# Reading a minibinder interface on an NTF2-like protein

The target is a nuclear transport factor 2 family protein from Alphaproteobacteria. The surface the binder covers combines helices, strands and glycine-containing loops, exposing both hydrophobic side chains and polar backbone. The 88-residue binder lays its third and fourth helices across it.

Target sequence: MSKRKLRQDVREHLEGYSGAAASLDIDEYLTFFTDDAVMHGILEMFGQTGPLVGKEALRGFFGPAFDGLEWLTQLNSITNIDIGEDEETATASLGVQERAGGANGEILMLGRYDDRLVLTDEGWKFKERRLTVYKFRPVTGNPAA

Starting binder sequence: MSKEEEVRERLRELAERVEKGELTLKEARDEVKKIKEEAGDKVSPKLKFLIKLLEGIADAYVEEDGDDPEEDEEGLEFVYVFINIFLP

All structures and binding outcomes here are computational estimates, and none has been measured. Each variant is made from and compared with the template, the best design so far. Target residues are labelled as such, and all others belong to the binder.

## The two contact helices

Variant 1 changes Lys52 to Asn, Glu77 to Val and Ile85 to Gly. Lys52 lies against target Gln48, Glu77 against target Pro138 and Thr140, and Ile85 against target Gly105 and Ile107. Computed binding goes down sharply, and no reliable pose emerges. Glycine may cost both packing and helix stability, but its effect is not isolated.

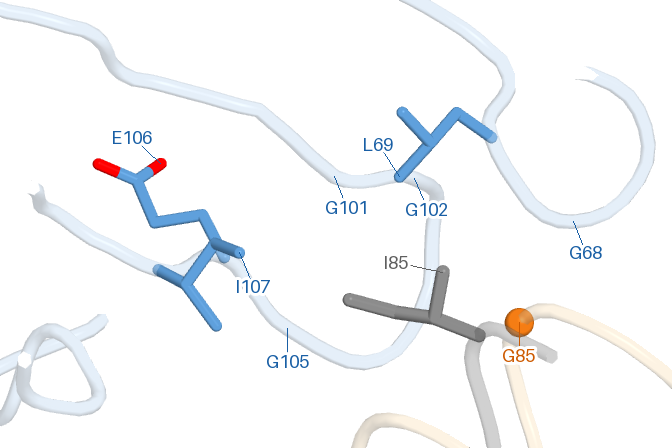
Ile85 to Gly near target Gly105 and Ile107, with the old side chain gray, the new residue orange and the target blue. Each close-up shows one of several predicted models, with close polar atoms joined by dashes; the text follows the consensus of the predictions, so the two can differ.

Variant 2 changes Lys52 to Phe, Leu53 to Ile and Phe86 to Tyr. Lys52 meets target Gln48, Leu53 touches target Phe46 and Phe61, and Phe86 rests among target Ala65, Gly68, Leu69 and Ile107. The set is predicted to be beneficial and becomes the template. Phe52 adds contact with target Leu43 and a backbone hydrogen bond to target Gln48, while Ile53 keeps only target Phe46. Tyr86 hydrogen-bonds to the backbone of target Ala65, and the backbones of Ile57 and target Phe46 pair up. These gains probably outweigh the losses, which include a salt bridge from Lys46 to target Asp67.

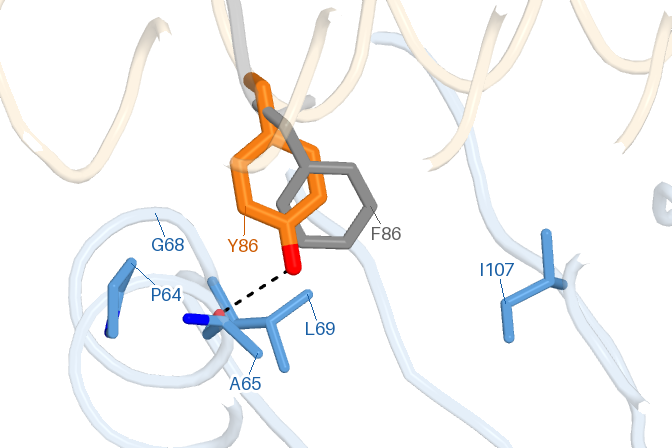
Phe86 to Tyr beside target Ala65, Gly68 and Leu69.

Variant 3 changes Lys46 to Val, Ile57 to Met and Asn84 to Glu. Lys46 grazes target Pro64 and Asp67, while Ile57 and Asn84 touch target Phe46 and Asn104, respectively. The result is predicted to be neutral. Val46 packs more closely, Met57 reaches target Phe136 and Glu84 hydrogen-bonds to target Asn104, so extra contacts need not bring a gain.

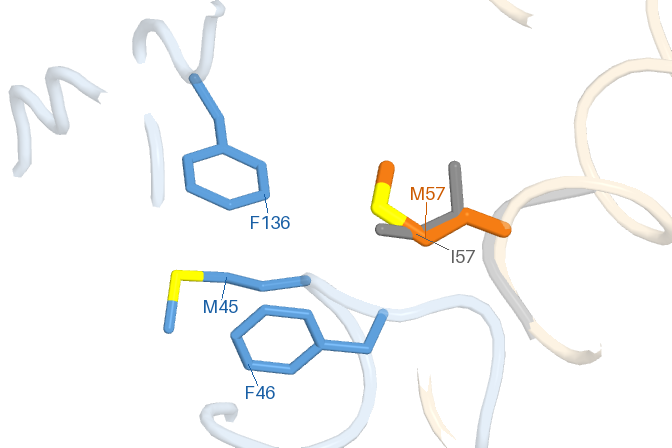
Ile57 to Met near target Phe46 and Phe136.

Variant 4 changes Phe52 to Tyr, Ala60 to Leu and Val81 to Asn. Phe52 contacts target Leu43 and Gln48, Ala60 brushes target Gly47, and Val81 meets target Gly105 and Pro138. This is a far poorer predicted binder, with no dependable pose. Polar groups may be costly at the packed positions 52 and 81.

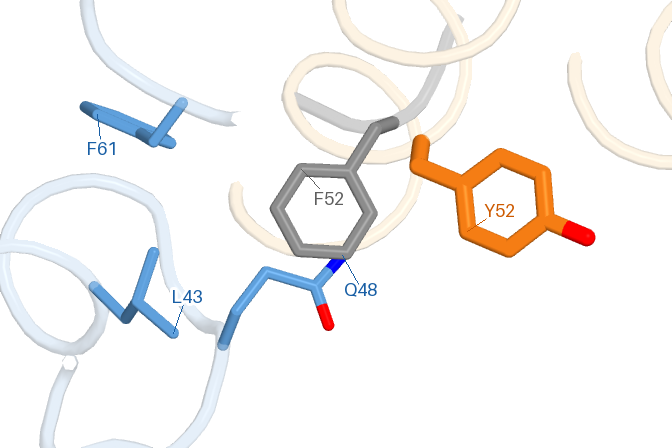
Phe52 to Tyr, laid onto the earlier pose, near target Leu43, Gln48 and Phe61.

## The target's strands and nearby backbone

Variant 5 changes Glu4 to Gln, Val62 to Ile and Phe82 to Leu. Only Phe82 has steady contacts, with target Phe46, Ile107 and Phe136. Computed binding holds level. Leu82 merely skims target Ile107, and the backbone bonds of Phe52 and Ile57 disappear. New packing by Lys46, Ile57 and Phe78 may compensate.

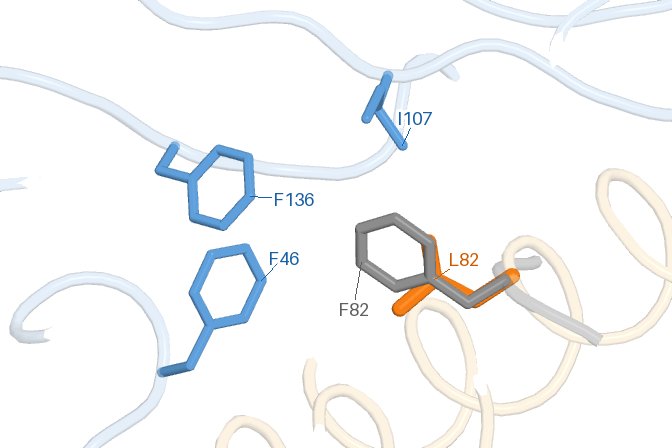
Phe82 to Leu among target Phe46, Ile107 and Phe136.

Variant 6 changes Glu74, Phe78 and Phe82 to Leu. Phe78 covers target Phe136, Arg137 and Pro138, Glu74 grazes that stretch, and Phe82 spans target Phe46, Ile107 and Phe136. The changes are predicted to be harmless, without a gain. Leu74 meets target Arg137 and Pro138, Leu78 keeps the old partners, and Leu82 retains target Ile107. This patch apparently accepts aliphatic side chains as well as rings.

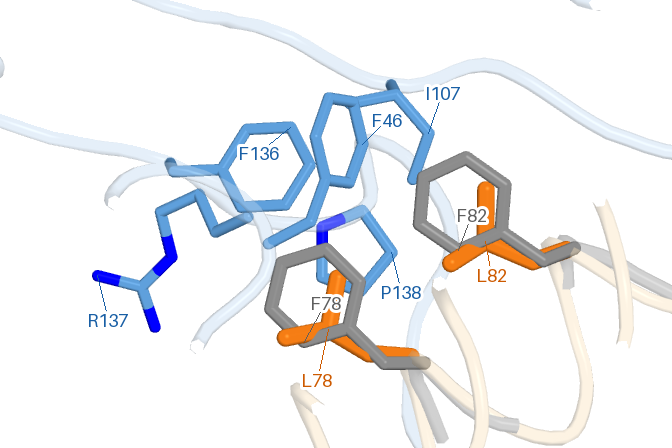
Phe78 to Leu and Phe82 to Leu near target Ile107, Phe136 and Pro138.

Variant 7 changes Ala60 to Lys, beside target Gly47, and repeats Glu74 to Leu and Phe78 to Leu by target Phe136 and Pro138. Computed binding goes up, and all three changes enter the template. Lys60 hydrogen-bonds to the backbone of target Glu44 and Met45, while the leucines lie on the strand. An amino group suits the free carbonyls at a helix end. Because the leucines also occur in variant 6, Lys60 is the likeliest contributor, though it is not tested alone.

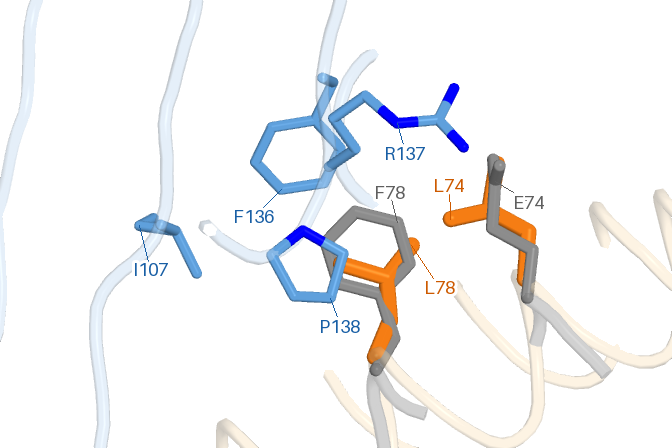
Phe78 to Leu and Glu74 to Leu beside target Phe136, Arg137 and Pro138.

## The target's helices and adjoining loops

Variant 8 changes Lys46 to Gln, Phe52 to Leu and Phe82 to Met. Lys46 skims target Pro64 and Asp67, Phe52 now touches target Leu43, Gln48 and Phe61, and Phe82 contacts target Phe46, Ile107 and Phe136. The set is predicted to destabilize the complex. Leu52 keeps only target Gln48, and Met82 only target Ile107. Since positions 46 and 82 vary in neutral variants, the lost ring at 52 is the main suspect.

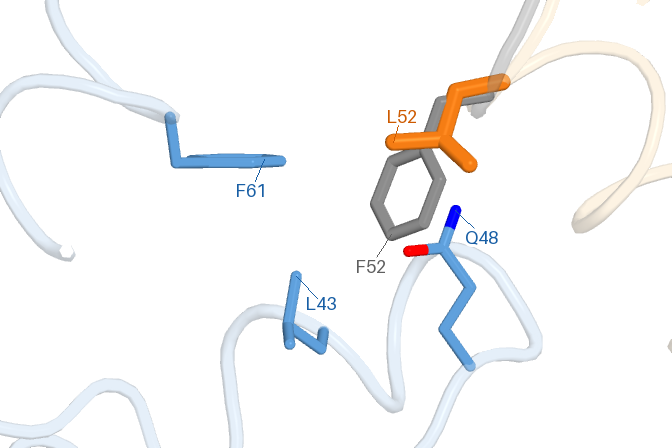
Phe52 to Leu near target Leu43, Gln48 and Phe61.

Variant 9 changes Glu55 to Asn, Ile57 to Met and Tyr86 to Thr. Glu55 brushes target Gln48, while Ile57 and Tyr86 bond to target Phe46 and Ala65, respectively. The effect is predicted to be strongly deleterious. Both bonds vanish, Thr86 only grazes target Gly68, and Phe52 loses contacts too. Threonine is probably too short to replace tyrosine.

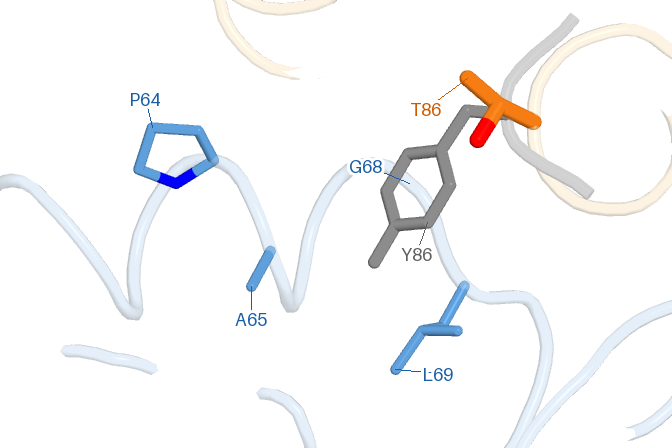
Tyr86 to Thr beside target Ala65, Gly68 and Leu69.

Variant 10 changes Pro45 to Gly, Gly56 to Tyr and Ile85 to Val. Pro45 lightly touches target Pro64, Gly56 skims target Phe46 through Gln48, and Ile85 covers target Gly101 and Gly105. Computed binding falls steeply. Val85 keeps both partners and Tyr56 hydrogen-bonds to target Gln48, but Phe52 loses target Leu43 and Phe61. Bulk at 56 may pry the third helix away.

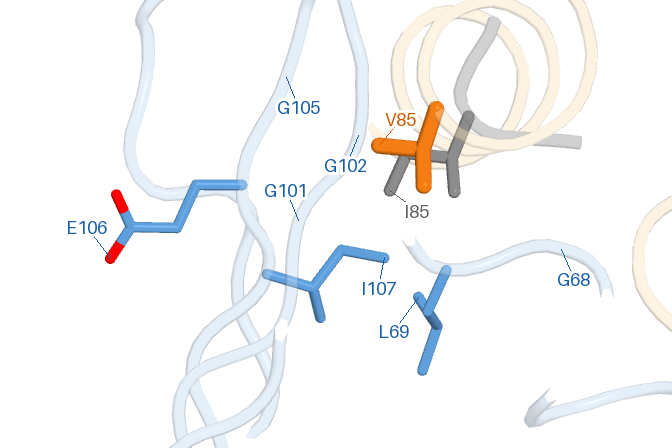
Ile85 to Val near target Gly101 and Gly105.

Variant 11 changes Ile53 to Met, Glu77 to Lys and Tyr86 to Met, at contacts with target Phe46, Pro138 and Ala65, respectively. These are predicted to be very harmful together. Met53 keeps its partner, Lys77 scarcely reaches its own, and Met86 holds only target Gly68. Losing the tyrosine again looks costly, and nearby target Arg137 may repel Lys77.

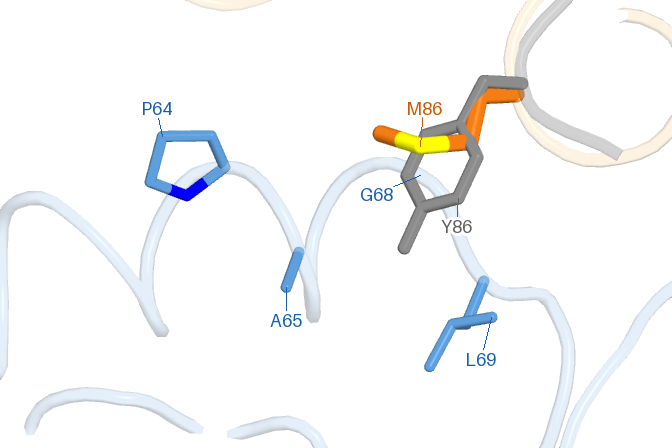
Tyr86 to Met beside target Ala65, Gly68 and Leu69.

Variant 12 changes Ile53 to Val, Glu55 to Met and Lys60 to Tyr. Ile53 meets target Phe46, Glu55 grazes target Gln48, and Lys60 bonds to target Glu44 and Met45. It is a poorer predicted binder. Contacts at 53 and 55 persist, but Tyr60 rests on target Gly47 without the lysine's hydrogen bonds, a plausible cause of the decline.

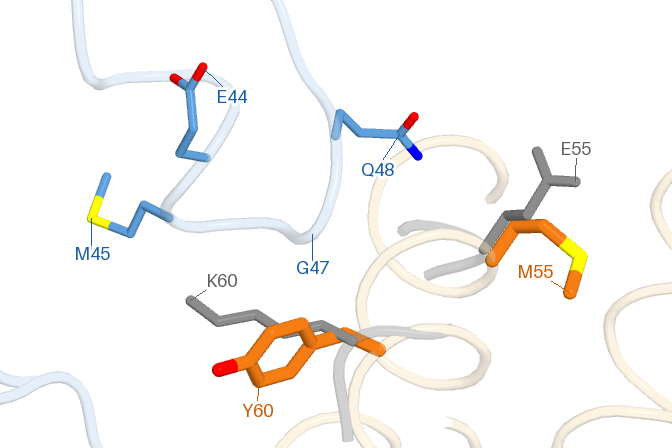
Lys60 to Tyr and Glu55 to Met near target Glu44, Met45, Gly47 and Gln48.

## Across the binding face

Variant 13 changes Pro45 to Phe, Phe49 to Asn and Glu77 to Tyr. Pro45 brushes target Pro64, Phe49 covers target Phe61, Pro64 and Ala65, and Glu77 meets target Pro138. The set is predicted to destabilize the complex greatly. The binder shifts, and positions 45 and 49 disengage. Tyr77 bonds to the backbone of target Gly105 and Glu106, which seemingly cannot repay the lost hydrophobic packing.

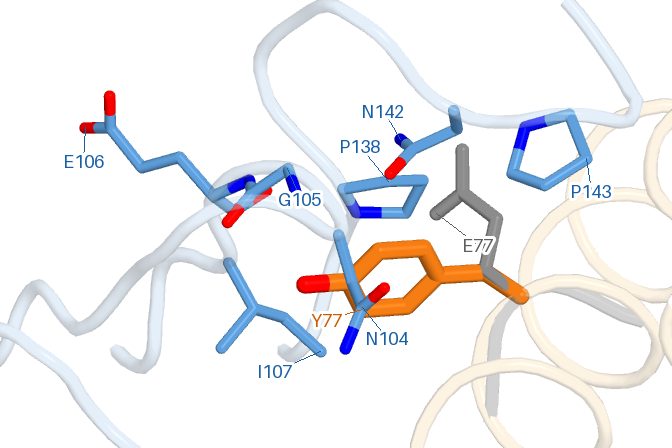
Glu77 to Tyr near target Gly105, Glu106 and Pro138, with the old binder laid onto the new pose.

Variant 14 changes Phe52 to Val, Lys60 to Gln and Tyr86 to Asn. Phe52 lies against target Leu43, Gln48 and Phe61, Lys60 bonds to target Glu44 and Met45, and Tyr86 bonds to target Ala65. Computed binding drops a long way. Gln60 bonds to the backbone of target Gly47, but Val52 and Asn86 hardly make contact, probably for lack of reach.

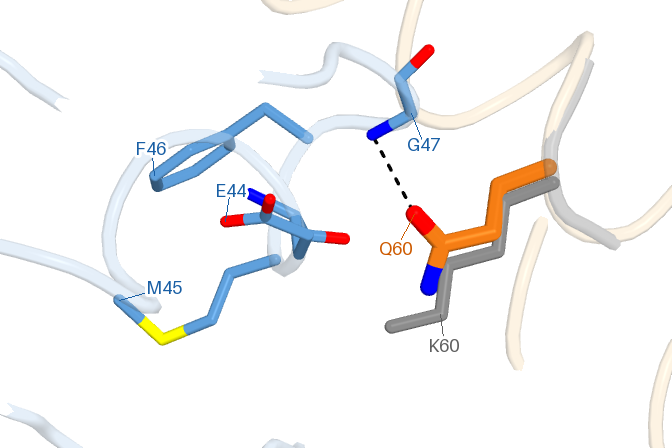
Lys60 to Gln near target Glu44, Met45 and Gly47.

Variant 15 alters the same contacts, changing Phe52 to Met, Lys60 to Phe and Tyr86 to Pro. It is predicted to be severely deleterious, and no trustworthy pose is available to explain why. None of the new side chains can donate a hydrogen bond, and proline may distort the fourth helix.

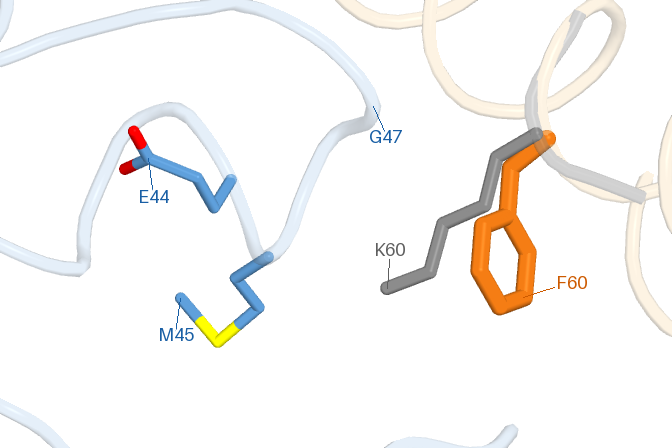
Lys60 to Phe, laid onto the earlier pose, near target Glu44, Met45 and Gly47.

Variant 16 changes Ile53 to Phe, Gly56 to Leu and Phe82 to Leu. All three old residues touch target Phe46, the glycine only lightly. Computed binding goes down. Phe53 gains target Phe136, Leu56 presses on target Phe46 and Gln48, and Leu82 keeps only target Ile107. The backbone bonds of Phe52 and Ile57 are lost, but they are also lost in neutral variant 5, so crowding at 53 or 56 is a tentative explanation.

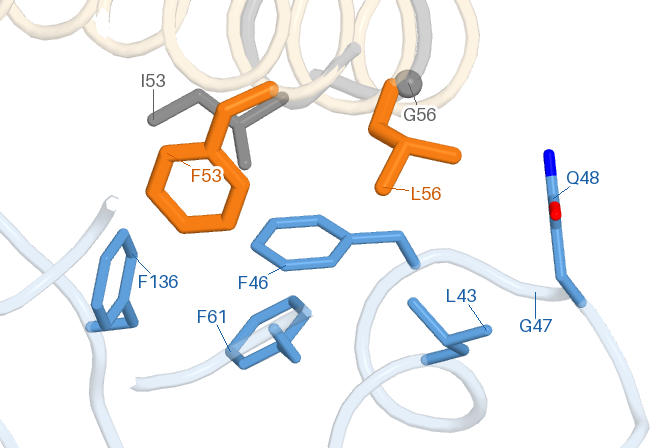
Gly56 to Leu and Ile53 to Phe near target Phe46, Gln48 and Phe136.

## The whole interface

The best predicted binder is variant 7. It carries Lys52 to Phe, Leu53 to Ile, Ala60 to Lys, Glu74 to Leu, Phe78 to Leu and Phe86 to Tyr, and its interface is modelled with confidence.

Final binder sequence: MSKEEEVRERLRELAERVEKGELTLKEARDEVKKIKEEAGDKVSPKLKFLIFILEGIADKYVEEDGDDPEEDELGLELVYVFINIYLP

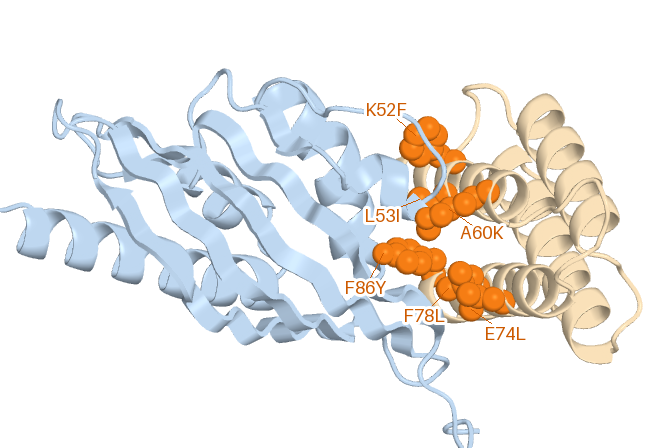
The final complex, with the target pale blue, the binder pale orange and side chains that differ from the start as orange spheres.

Because changes come in groups, preferences at single positions are inferences. On the third helix, the predictions favor phenylalanines at 49 and 52 around target Phe61, aliphatic side chains at 53 and 57 against target Phe46, and a lysine at 60 reaching the backbone of target Glu44 and Met45. On the fourth, they favor Tyr86, which combines packing with a hydrogen bond to target Ala65, and hydrophobic residues at 78, 81, 82 and 85. Leucine appears sufficient at 78 and 82.

The predictions disfavor bulk at 56, loss of the rings at 49, 52 or 86, and aromatic replacements for Lys60. New contacts appear to be worth little when they displace these anchors.